# A Nanobody on a Strand Face: A Case Study in Molecular Recognition

The target is a DUF6916 family protein from *Paenibacillus barengoltzii*; the sequence shown may be one domain of it. The binder is a nanobody. The structures and effects below are computed by a prediction model, not measured, and real binding may differ.

Target sequence: MSKQWGYTTAREWIGDSVLVHPEGEEALSLRLVKVIDKGAAGPYEQFSLLFSGAVDRFLRQGLYRVEHPSVGSALWMLVPVGQDEDGYVYEAAFSISKTAESSKREEKRV

Starting nanobody: QVQLVESGGGVVQPGRSLRLSCAASGSVSSIFTMGWYRQAPGKQRELVASIIINIGPTNYADSVKGRFTISRDNSKNTMYLQMNSLKPEDTAVYYCYARKQVFPKYYSDDNYDYWGQGTQVTVSS

Predicted complex (target, then binder):
């Protein structure tokens, strides 16, 4: 399915892109531009990734197969949440069981 | 900051139609998406339909495709849900929903989601 990762690891990917494979369409590269901490919900860390896409391609809200070396292949819900001069902005929201990586963000800095 | 007021709910027989309205006020220029969610007793709130205000694309739950239509008038402050061929399983409280545009460079911790108080739709014989 996919590799284990979380909030702390995702912050290291800012500036990287994921490859999105819409069914019946050409693949689209989305660039990670922000990681948003949404806090904790019980045993789960919550966070969102914001992606910048292209100005001339729009992805409807939906579940998409995405690929990235640190994620592997996974299904992510992508929601269009904005549009600026660089293209459409998408959000992928996550609620993931806390891990060693998640616990590090709650400690004092490295 | 954004207030949403629904109207148009009621009790109707199966096969009939209703039109829901949602009037938005306040900081409406910041809205990117508007839509309708519904919640039946004992169930989770679910998306029914949404529209991206300035761009136009719509999204529908599979259970309502072909029967419901989301639209807005030219004044951009009022959104509608036309519900045709209503079924008993459409019985729920319907909530108007709006979300503010997200700009990554100017992201804030403010709440981006706004909800109306809901309007009851009951489909029964």
């Amino acid at each position: 399915m996919s590799k284990q990762w979380g909030y702390t690891t995702a912050r290291e990917w800012i500036g990287d892109s994921v490859l999105v494979h819409p069914e019946g369409e050409e693949a689209l590269s989305l660039r990670l531009v922000k990681v948003i901490d949404k806090g904790a919900a019980g045993p789960y860390e919550q966070f969102s990734l914001l992606f910048s896409g292209a100005v001339d391609r729009f992805l409807r809200q939906g579940l998409y197969r995405v690929e990235h070396p640190s994620v592997g292949s996974a299904l992510w819900m992508l929601v269009p949440v904005g549009q600026d001069e660089d293209g459409y902005v998408y959000e992928a929201a996550f609620s993931i069981s806390k891990t060693a990586e998640s616990s590090k963000r709650e400690e004092k800095r490295v | 900051q954004v207030q949403l007021v629904e109207s148009g709910g009621g009790v109707v027989q199966p096969g009939r139609s209703l039109r829901l309205s949602c009037a938005a006020s306040g900081s409406v220029s910041s809205i990117f998406t508007m839509g309708w969610y519904r919640q039946a007793p004992g169930k989770q709130r679910e998306l029914v339909a949404s529209i991206i205000i300035n761009i136009g694309p719509t999204n529908y739950a599979d259970s309502v495709k072909g029967r419901f239509t989301i639209s807005r008038d030219n004044s951009k402050n009022t959104m509608y849900l036309q519900m045709n061929s209503l079924k008993p399983e459409d019985t729920a409280v319907y909530y108007c929903y709006a979300r503010k545009q997200v700009f990554p460079k100017y992201y804030s911790d403010d709440n981006y989601d706004y909800w109306g108080q809901g309007t009851q739709v009951t489909v029964s014989s």

Both chains are numbered sequentially as shown, not by an antibody scheme.

The starting design sits mainly across target strands, with its CDR2 reaching loop residues F58, R60 and Q61. From CDR1, F32 lies against target P80, V81 and G82. In CDR2, I52 and P57 meet F58, I55 covers Y88, and the backbone of T58 hydrogen-bonds to R60. CDR3 supplies the rest: R99 forms a salt bridge with E91, V102 pairs backbone to backbone with V81, P104 fills a patch made by V33, L50 and V89, and Y107 rests on K34 and I36 while hydrogen-bonding to K38.

## 1. I55->Q with N59->Q

Both mutations fall in CDR2. I55 covers the ring of target Y88, while N59 only grazes R60 and Q61. The double mutant ranks level with the starting design, which remains the running best. Q55 now contacts and hydrogen-bonds to target Q83, and Q59 reaches R60 and Q61, bonding to the backbone of Q61. New polar contacts perhaps offset the lost cover over Y88, but the pair cannot be separated.

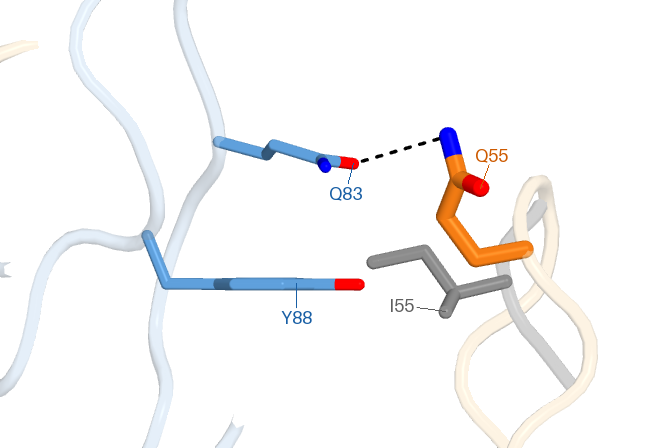
Close-up of the I55->Q mutation near target Q83 and Y88, with the old side chain in gray, the new one in orange and the target's residues in blue. The close-ups each come from a single predicted structure, whose polar contacts are dashed; some don't hold up in repeat predictions, and the text doesn't count them.

## 2. Q101->N with N111->D

Both mutations are in CDR3. Q101 lies against target G82, whereas N111 has no lasting contact with the target. This mutant is more likely to bind, by the model, and becomes the running best with both mutations kept. N101 stays on G82 and adds a hydrogen bond to the backbone of Q83; D111 still touches nothing. The new bond is a plausible source of the gain, though the mutations were not tested apart.

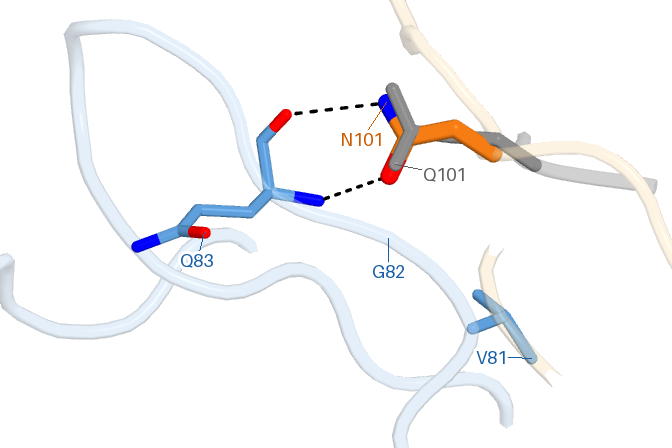
Close-up of the Q101->N mutation beside target V81, G82 and Q83.

## 3. N59->Q with R99->Y

N59->Q returns, now on the new background, where N59 brushes only Q61. It is joined by R99->Y in CDR3, which replaces the partner of target E91. The double mutant falls far behind in the prediction, so the running best stands. The model cannot place either new side chain dependably. Tyrosine has no positive charge to offer E91, which may contribute, but this pair alone does not show which mutation does the harm.

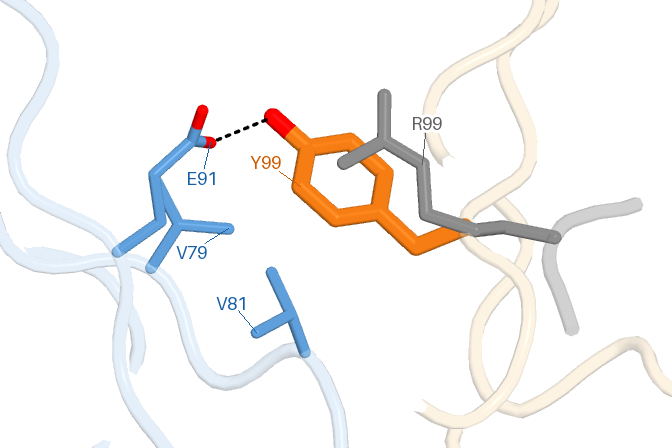
Close-up of the R99->Y mutation near target V79, V81 and E91.

## 4. N59->Q

Here the CDR2 mutation stands alone. N59 makes only a marginal contact with target Q61, and glutamine is a longer side chain of the same polar type. The mutant ranks lower than the running best, which is retained. Q59 does rest more firmly on Q61, so the contacts do not explain the predicted loss.

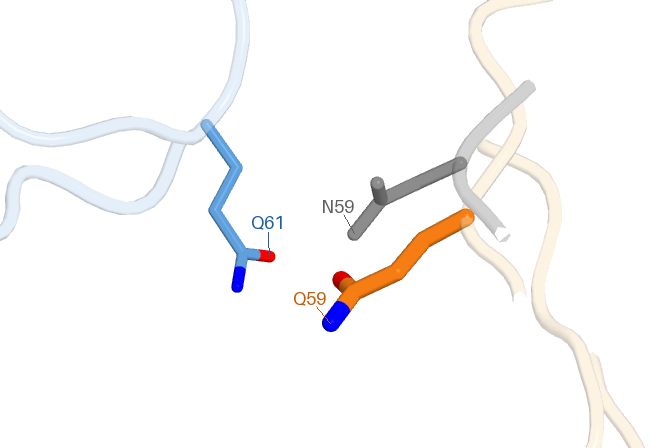
Close-up of the N59->Q mutation beside target Q61.

## 5. I52->V, P57->I and N59->Q

Three CDR2 mutations come together. I52 touches target F58 and P80, P57 touches F58, and N59 grazes Q61. The triple mutant comes out ahead in the prediction and becomes the running best, carrying all three mutations. V52 and I57 both keep F58 covered, although V52 gives up P80. Q59 now spans R60 and Q61 and bonds to the backbone of Q61, while R99 also gains contact with V81. Since N59->Q alone ranked lower on this same background, the gain seems to depend on I52->V, P57->I or both; their shares are unknown.

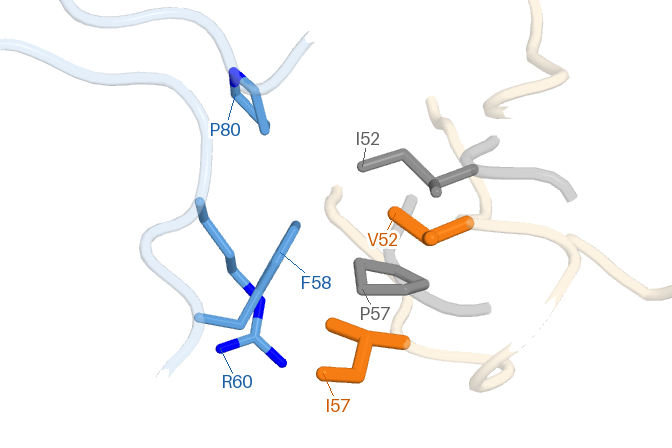
Close-up of the P57->I and I52->V mutations around target F58, R60 and P80.

## 6. I55->P with R99->Y

In the running best, I55 lies against target F58 and Y88, and R99 combines its salt bridge to E91 with contact on V81. Replacing them with proline and tyrosine makes the design far less likely to bind, by the model, and the running best is unchanged. P55 loses its steady contacts. Y99 settles on V79 and V81 but leaves E91 without its charged partner. Elsewhere, Y37 bonds to Q61 and Y112 to E91, yet these additions do not make up the deficit. Both losses may matter.

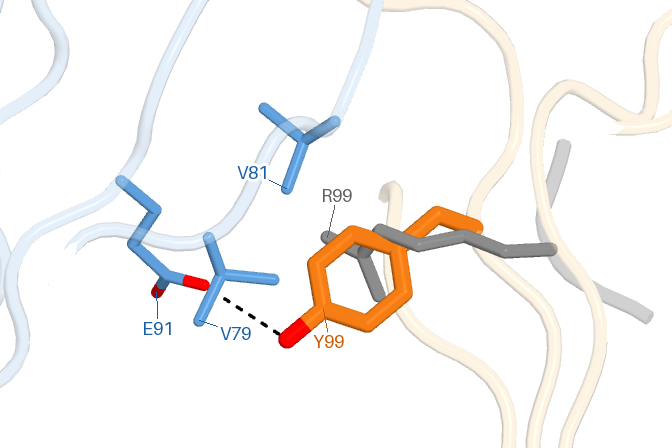
Close-up of the R99->Y mutation near target V79, V81 and E91.

## 7. R99->F

This single mutation tests the position by itself. R99 holds target E91 through a salt bridge and also touches V81. The phenylalanine mutant ranks lower, and the running best keeps its arginine. F99 covers V79 and V81, and new contacts arise elsewhere, including a salt bridge from K105 to E85, while F103 leaves D84. The likeliest reason for the predicted loss is that an uncharged ring cannot replace arginine's pairing with E91.

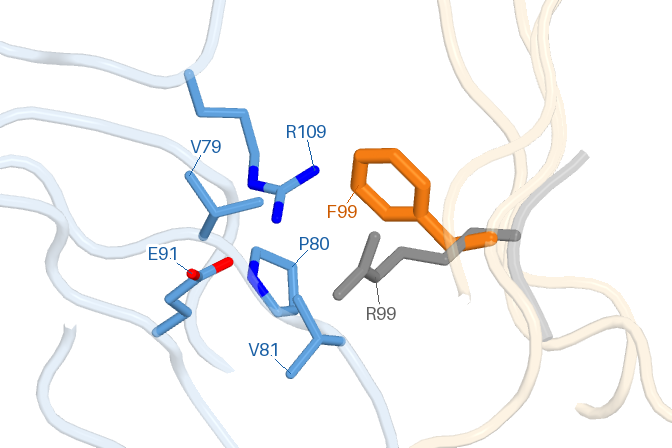
Close-up of the R99->F mutation near target V79, P80, V81, E91 and R109.

## 8. F32->R with P104->S

F32, in CDR1, now lies against target P80, V81, G82 and Y88. P104, in CDR3, touches V33 and V89. With arginine and serine in their places, the mutant suffers a large predicted loss, and the running best remains. Neither new residue has a dependable modelled position. Both mutations put polar groups where apolar ones had been, which probably suits these surfaces poorly, but the pair does not divide the blame.

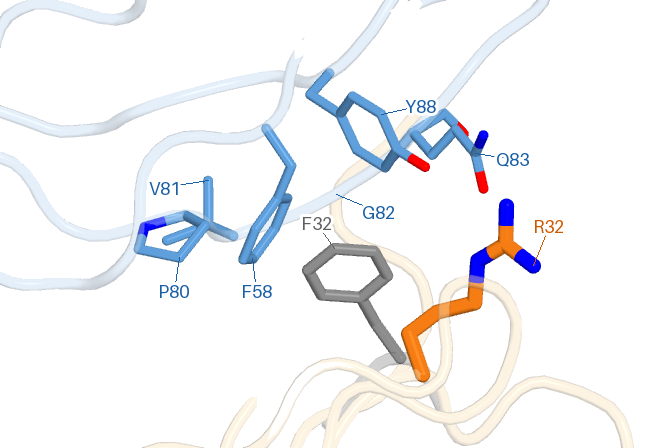
Close-up of the F32->R mutation laid onto the earlier design's pose, with target F58, P80, V81, G82, Q83 and Y88.

## 9. F32->Q

The CDR1 position is now changed alone. F32 still spans target P80, V81, G82 and Y88, and glutamine replaces its aromatic ring with a polar amide. The mutant ranks far lower than the running best, which is kept. The model gives Q32 no reliable placement. Losing a large apolar ring from a mostly apolar patch is the likely cause.

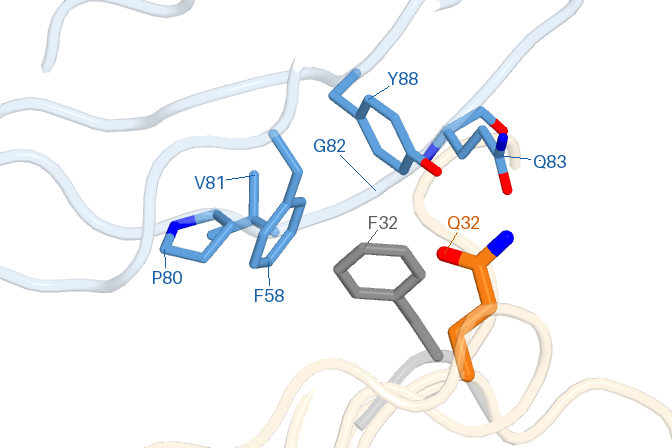
Close-up of the F32->Q mutation laid onto the earlier design's pose, with target F58, P80, V81, G82, Q83 and Y88.

## 10. I55->W with P104->E

I55 rests on target F58 and Y88, and P104 on V33 and V89. The mutations introduce a much larger aromatic side chain at the first position and a negative charge at the second. The mutant lands far behind in the prediction, leaving the running best in place. Neither W55 nor E104 is placed with confidence. Glutamate's charge is a poor match for V33 and V89, though the bulk of W55 may be equally to blame.

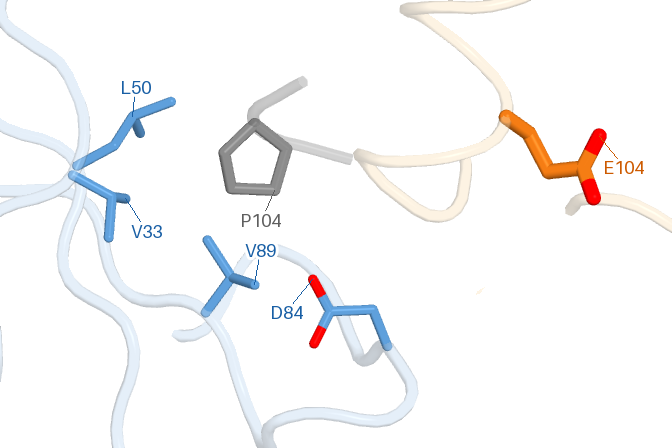
Close-up of the P104->E mutation laid onto the earlier design's pose, with target V33, L50, D84 and V89.

## 11. S30->D with F103->R

S30, in CDR1, has no steady contact with the target, while F103, in CDR3, lies against target D84. The mutant is more likely to bind, by the model, and both mutations enter the running best. D30 still touches nothing, and R103 only skims Q83 and D84. Arginine's positive charge may suit the acidic D84 better than phenylalanine does, but so light a contact leaves the gain partly unexplained.

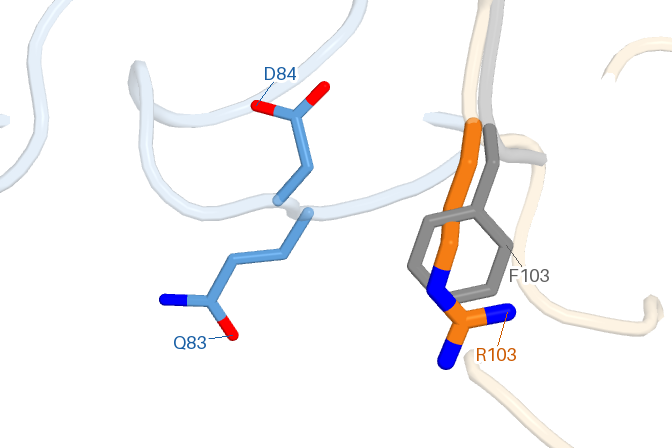
Close-up of the F103->R mutation near target Q83 and D84.

## 12. F32->Y with N101->L

F32 covers target P80, V81, G82 and Y88; N101 touches G82 and bonds to the backbone of Q83. Tyrosine keeps the ring and adds a hydroxyl, while leucine removes a polar group. The pair ranks lower than the running best, which carries on. Y32 bonds to the backbone of G82 but no longer touches P80 or Y88, and L101 stays on G82 without its bond to Q83. Either loss could account for the drop.

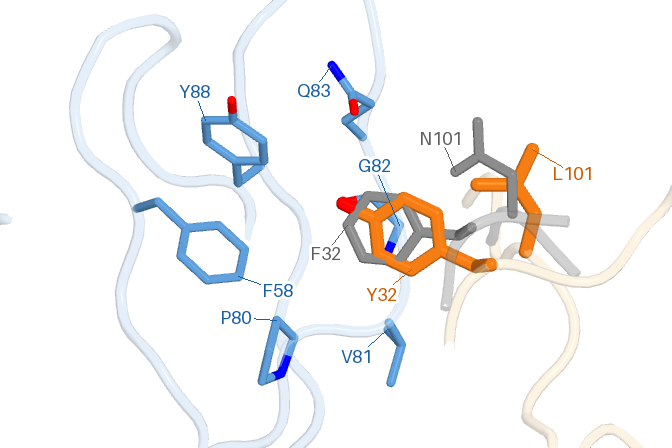
Close-up of the F32->Y and N101->L mutations near target F58, P80, V81, G82, Q83 and Y88.

## 13. F32->Y with Y107->G

F32->Y appears again, this time with a CDR3 mutation that strips away the side chain of Y107, which lies on target K34, I36 and L50. The mutant shows a predicted loss, and the running best holds. Y32 bonds to Q83 and to the backbone of G82, but G107 makes no steady contact. R103, P104 and Y106 pick up contacts with D84, L50 and E85 respectively, while N101 leaves G82. Removing a large aromatic side chain probably costs more than these contacts return.

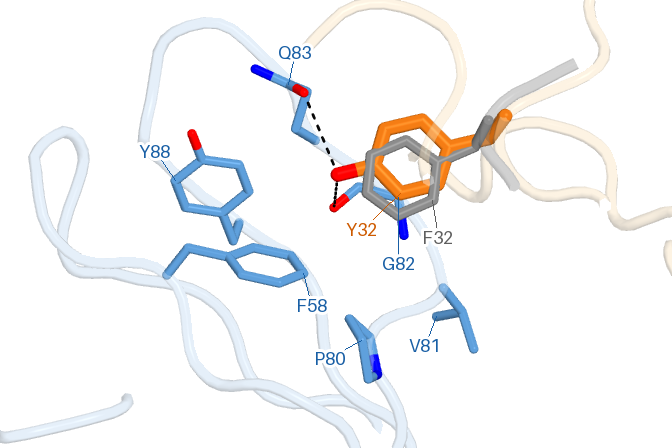
Close-up of the F32->Y mutation near target F58, P80, V81, G82, Q83 and Y88.

## 14. D113->L

D113 lies late in CDR3 and has no steady contact with the target. Leucine exchanges its negative charge for an apolar side chain. This mutant ranks higher and becomes the running best. L113 does not touch the target either; the one recorded gain is a hydrogen bond from framework Y37 to target Q61. The contacts do not show how the mutation produces its predicted benefit.

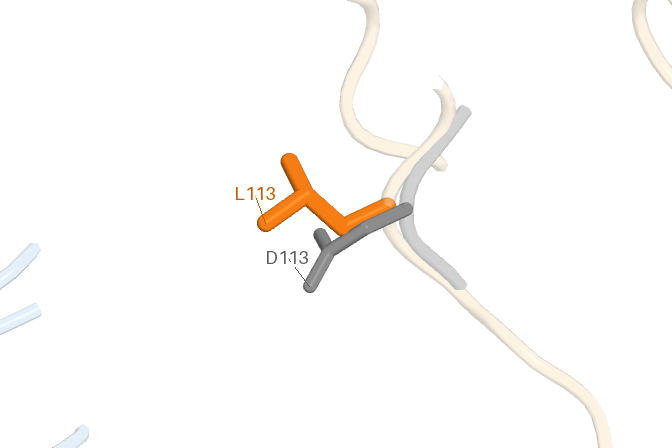
Close-up of the D113->L mutation, with no target residue near enough to be drawn.

## 15. F32->Y with Q59->D

F32 keeps its place over target P80, V81, G82 and Y88. Q59 touches R60 and Q61 and bonds to the backbone of Q61. With tyrosine and aspartate, the design is less likely to bind, by the model, so the running best is not replaced. Y32 contacts V81, G82 and Q83 and bonds to the backbone of G82, again without P80 or Y88. D59 keeps only R60. Its shorter side chain may explain the lost reach to Q61, though the two mutations remain entangled.

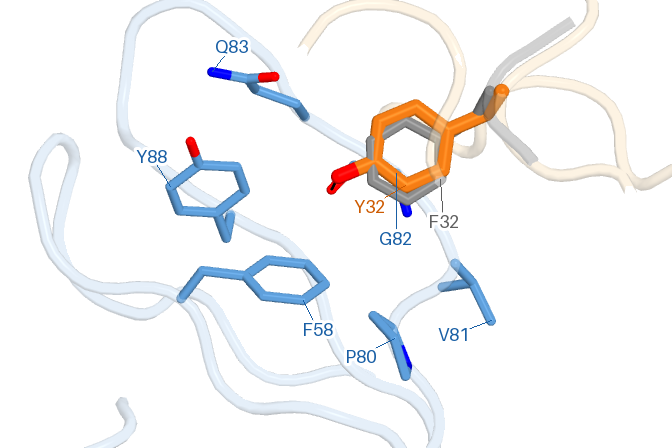
Close-up of the F32->Y mutation near target F58, P80, V81, G82, Q83 and Y88.

## 16. I55->R with P104->H

I55 covers target Y88, and P104 lies against V33 and V89. Both apolar residues give way to polar ones. The mutant comes out behind in the prediction, and the running best stays. R55 hydrogen-bonds to Y88. H104 touches V33 and D86, its side chain bonds to D84 and D86, and its backbone also bonds to D84. V102 and R103 gain contacts with L50 and D84. Even so, the added polar contacts apparently do not repay the lost apolar cover, including that over V89.

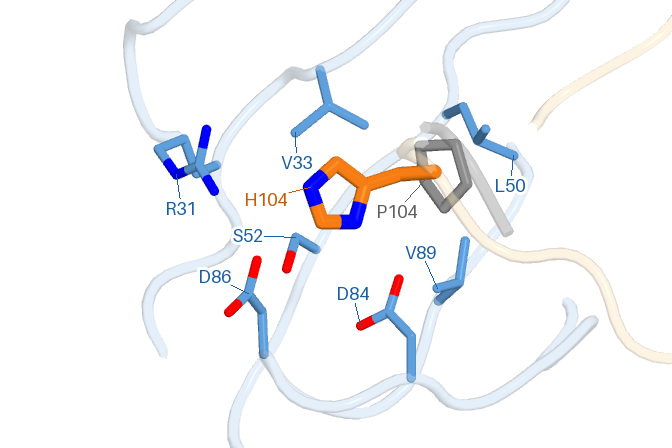
Close-up of the P104->H mutation near target R31, V33, L50, S52, D84, D86 and V89.

## The overall best

The best design is the one reached with D113->L. It also carries S30->D, I52->V, P57->I, N59->Q, Q101->N, F103->R and N111->D, and it ranks far higher than the starting design in the prediction.

Final nanobody: QVQLVESGGGVVQPGRSLRLSCAASGSVSDIFTMGWYRQAPGKQRELVASIVINIGITQYADSVKGRFTISRDNSKNTMYLQMNSLKPEDTAVYYCYARKNVRPKYYSDDDYLYWGQGTQVTVSS

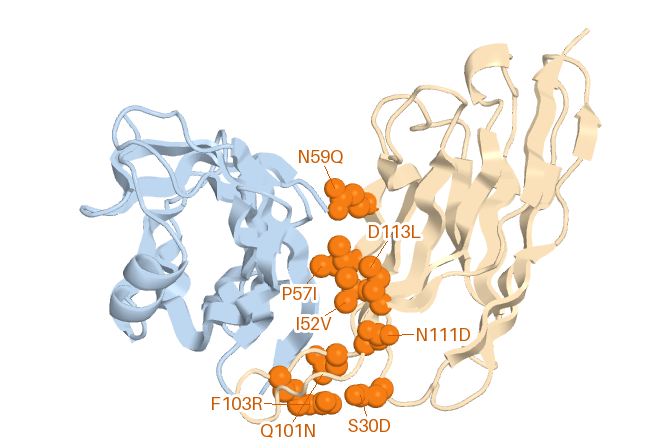
The whole final complex, with the target in pale blue, the binder in pale orange and the side chains that differ from the start as orange spheres.

## What this target wants from a binder

The predictions favor an apolar aromatic side chain at position 32, against target P80, V81, G82 and Y88. Glutamine alone brings a large predicted loss; tyrosine ranks lower each time, but always alongside another mutation. They also favor arginine at 99, where E91 wants a positive charge: phenylalanine alone ranks lower despite covering nearby valines.

Position 104 appears to want a compact apolar residue against V33 and V89. Serine, glutamate and histidine all accompany predicted losses, though never alone. Isoleucine at 55 is a sensible choice over Y88; proline, tryptophan and arginine appear only in lower-ranking pairs, while glutamine came out level in its pair. Y107 likewise seems worth keeping over K34, I36 and L50, with the evidence again from a pair.

Around F58, V52 and I57 work well in company with Q59, whose side chain can reach the backbone of Q61. Q59 is not a benefit in every setting, since it ranked lower before those partners were present. At 101, asparagine is favored for its contact with G82 and its bond to the backbone of Q83. Near the acidic stretch D84, E85 and D86, positive charge looks suitable: R103 belongs to a higher-ranking pair, and K105 forms salt bridges with E85 and D86 in the final model.

The main things to avoid are polar replacements on the apolar patches and the loss of the charge facing E91. New hydrogen bonds do not guarantee a better rank, and D113->L is a reminder that a predicted gain can come from a residue that never touches the target.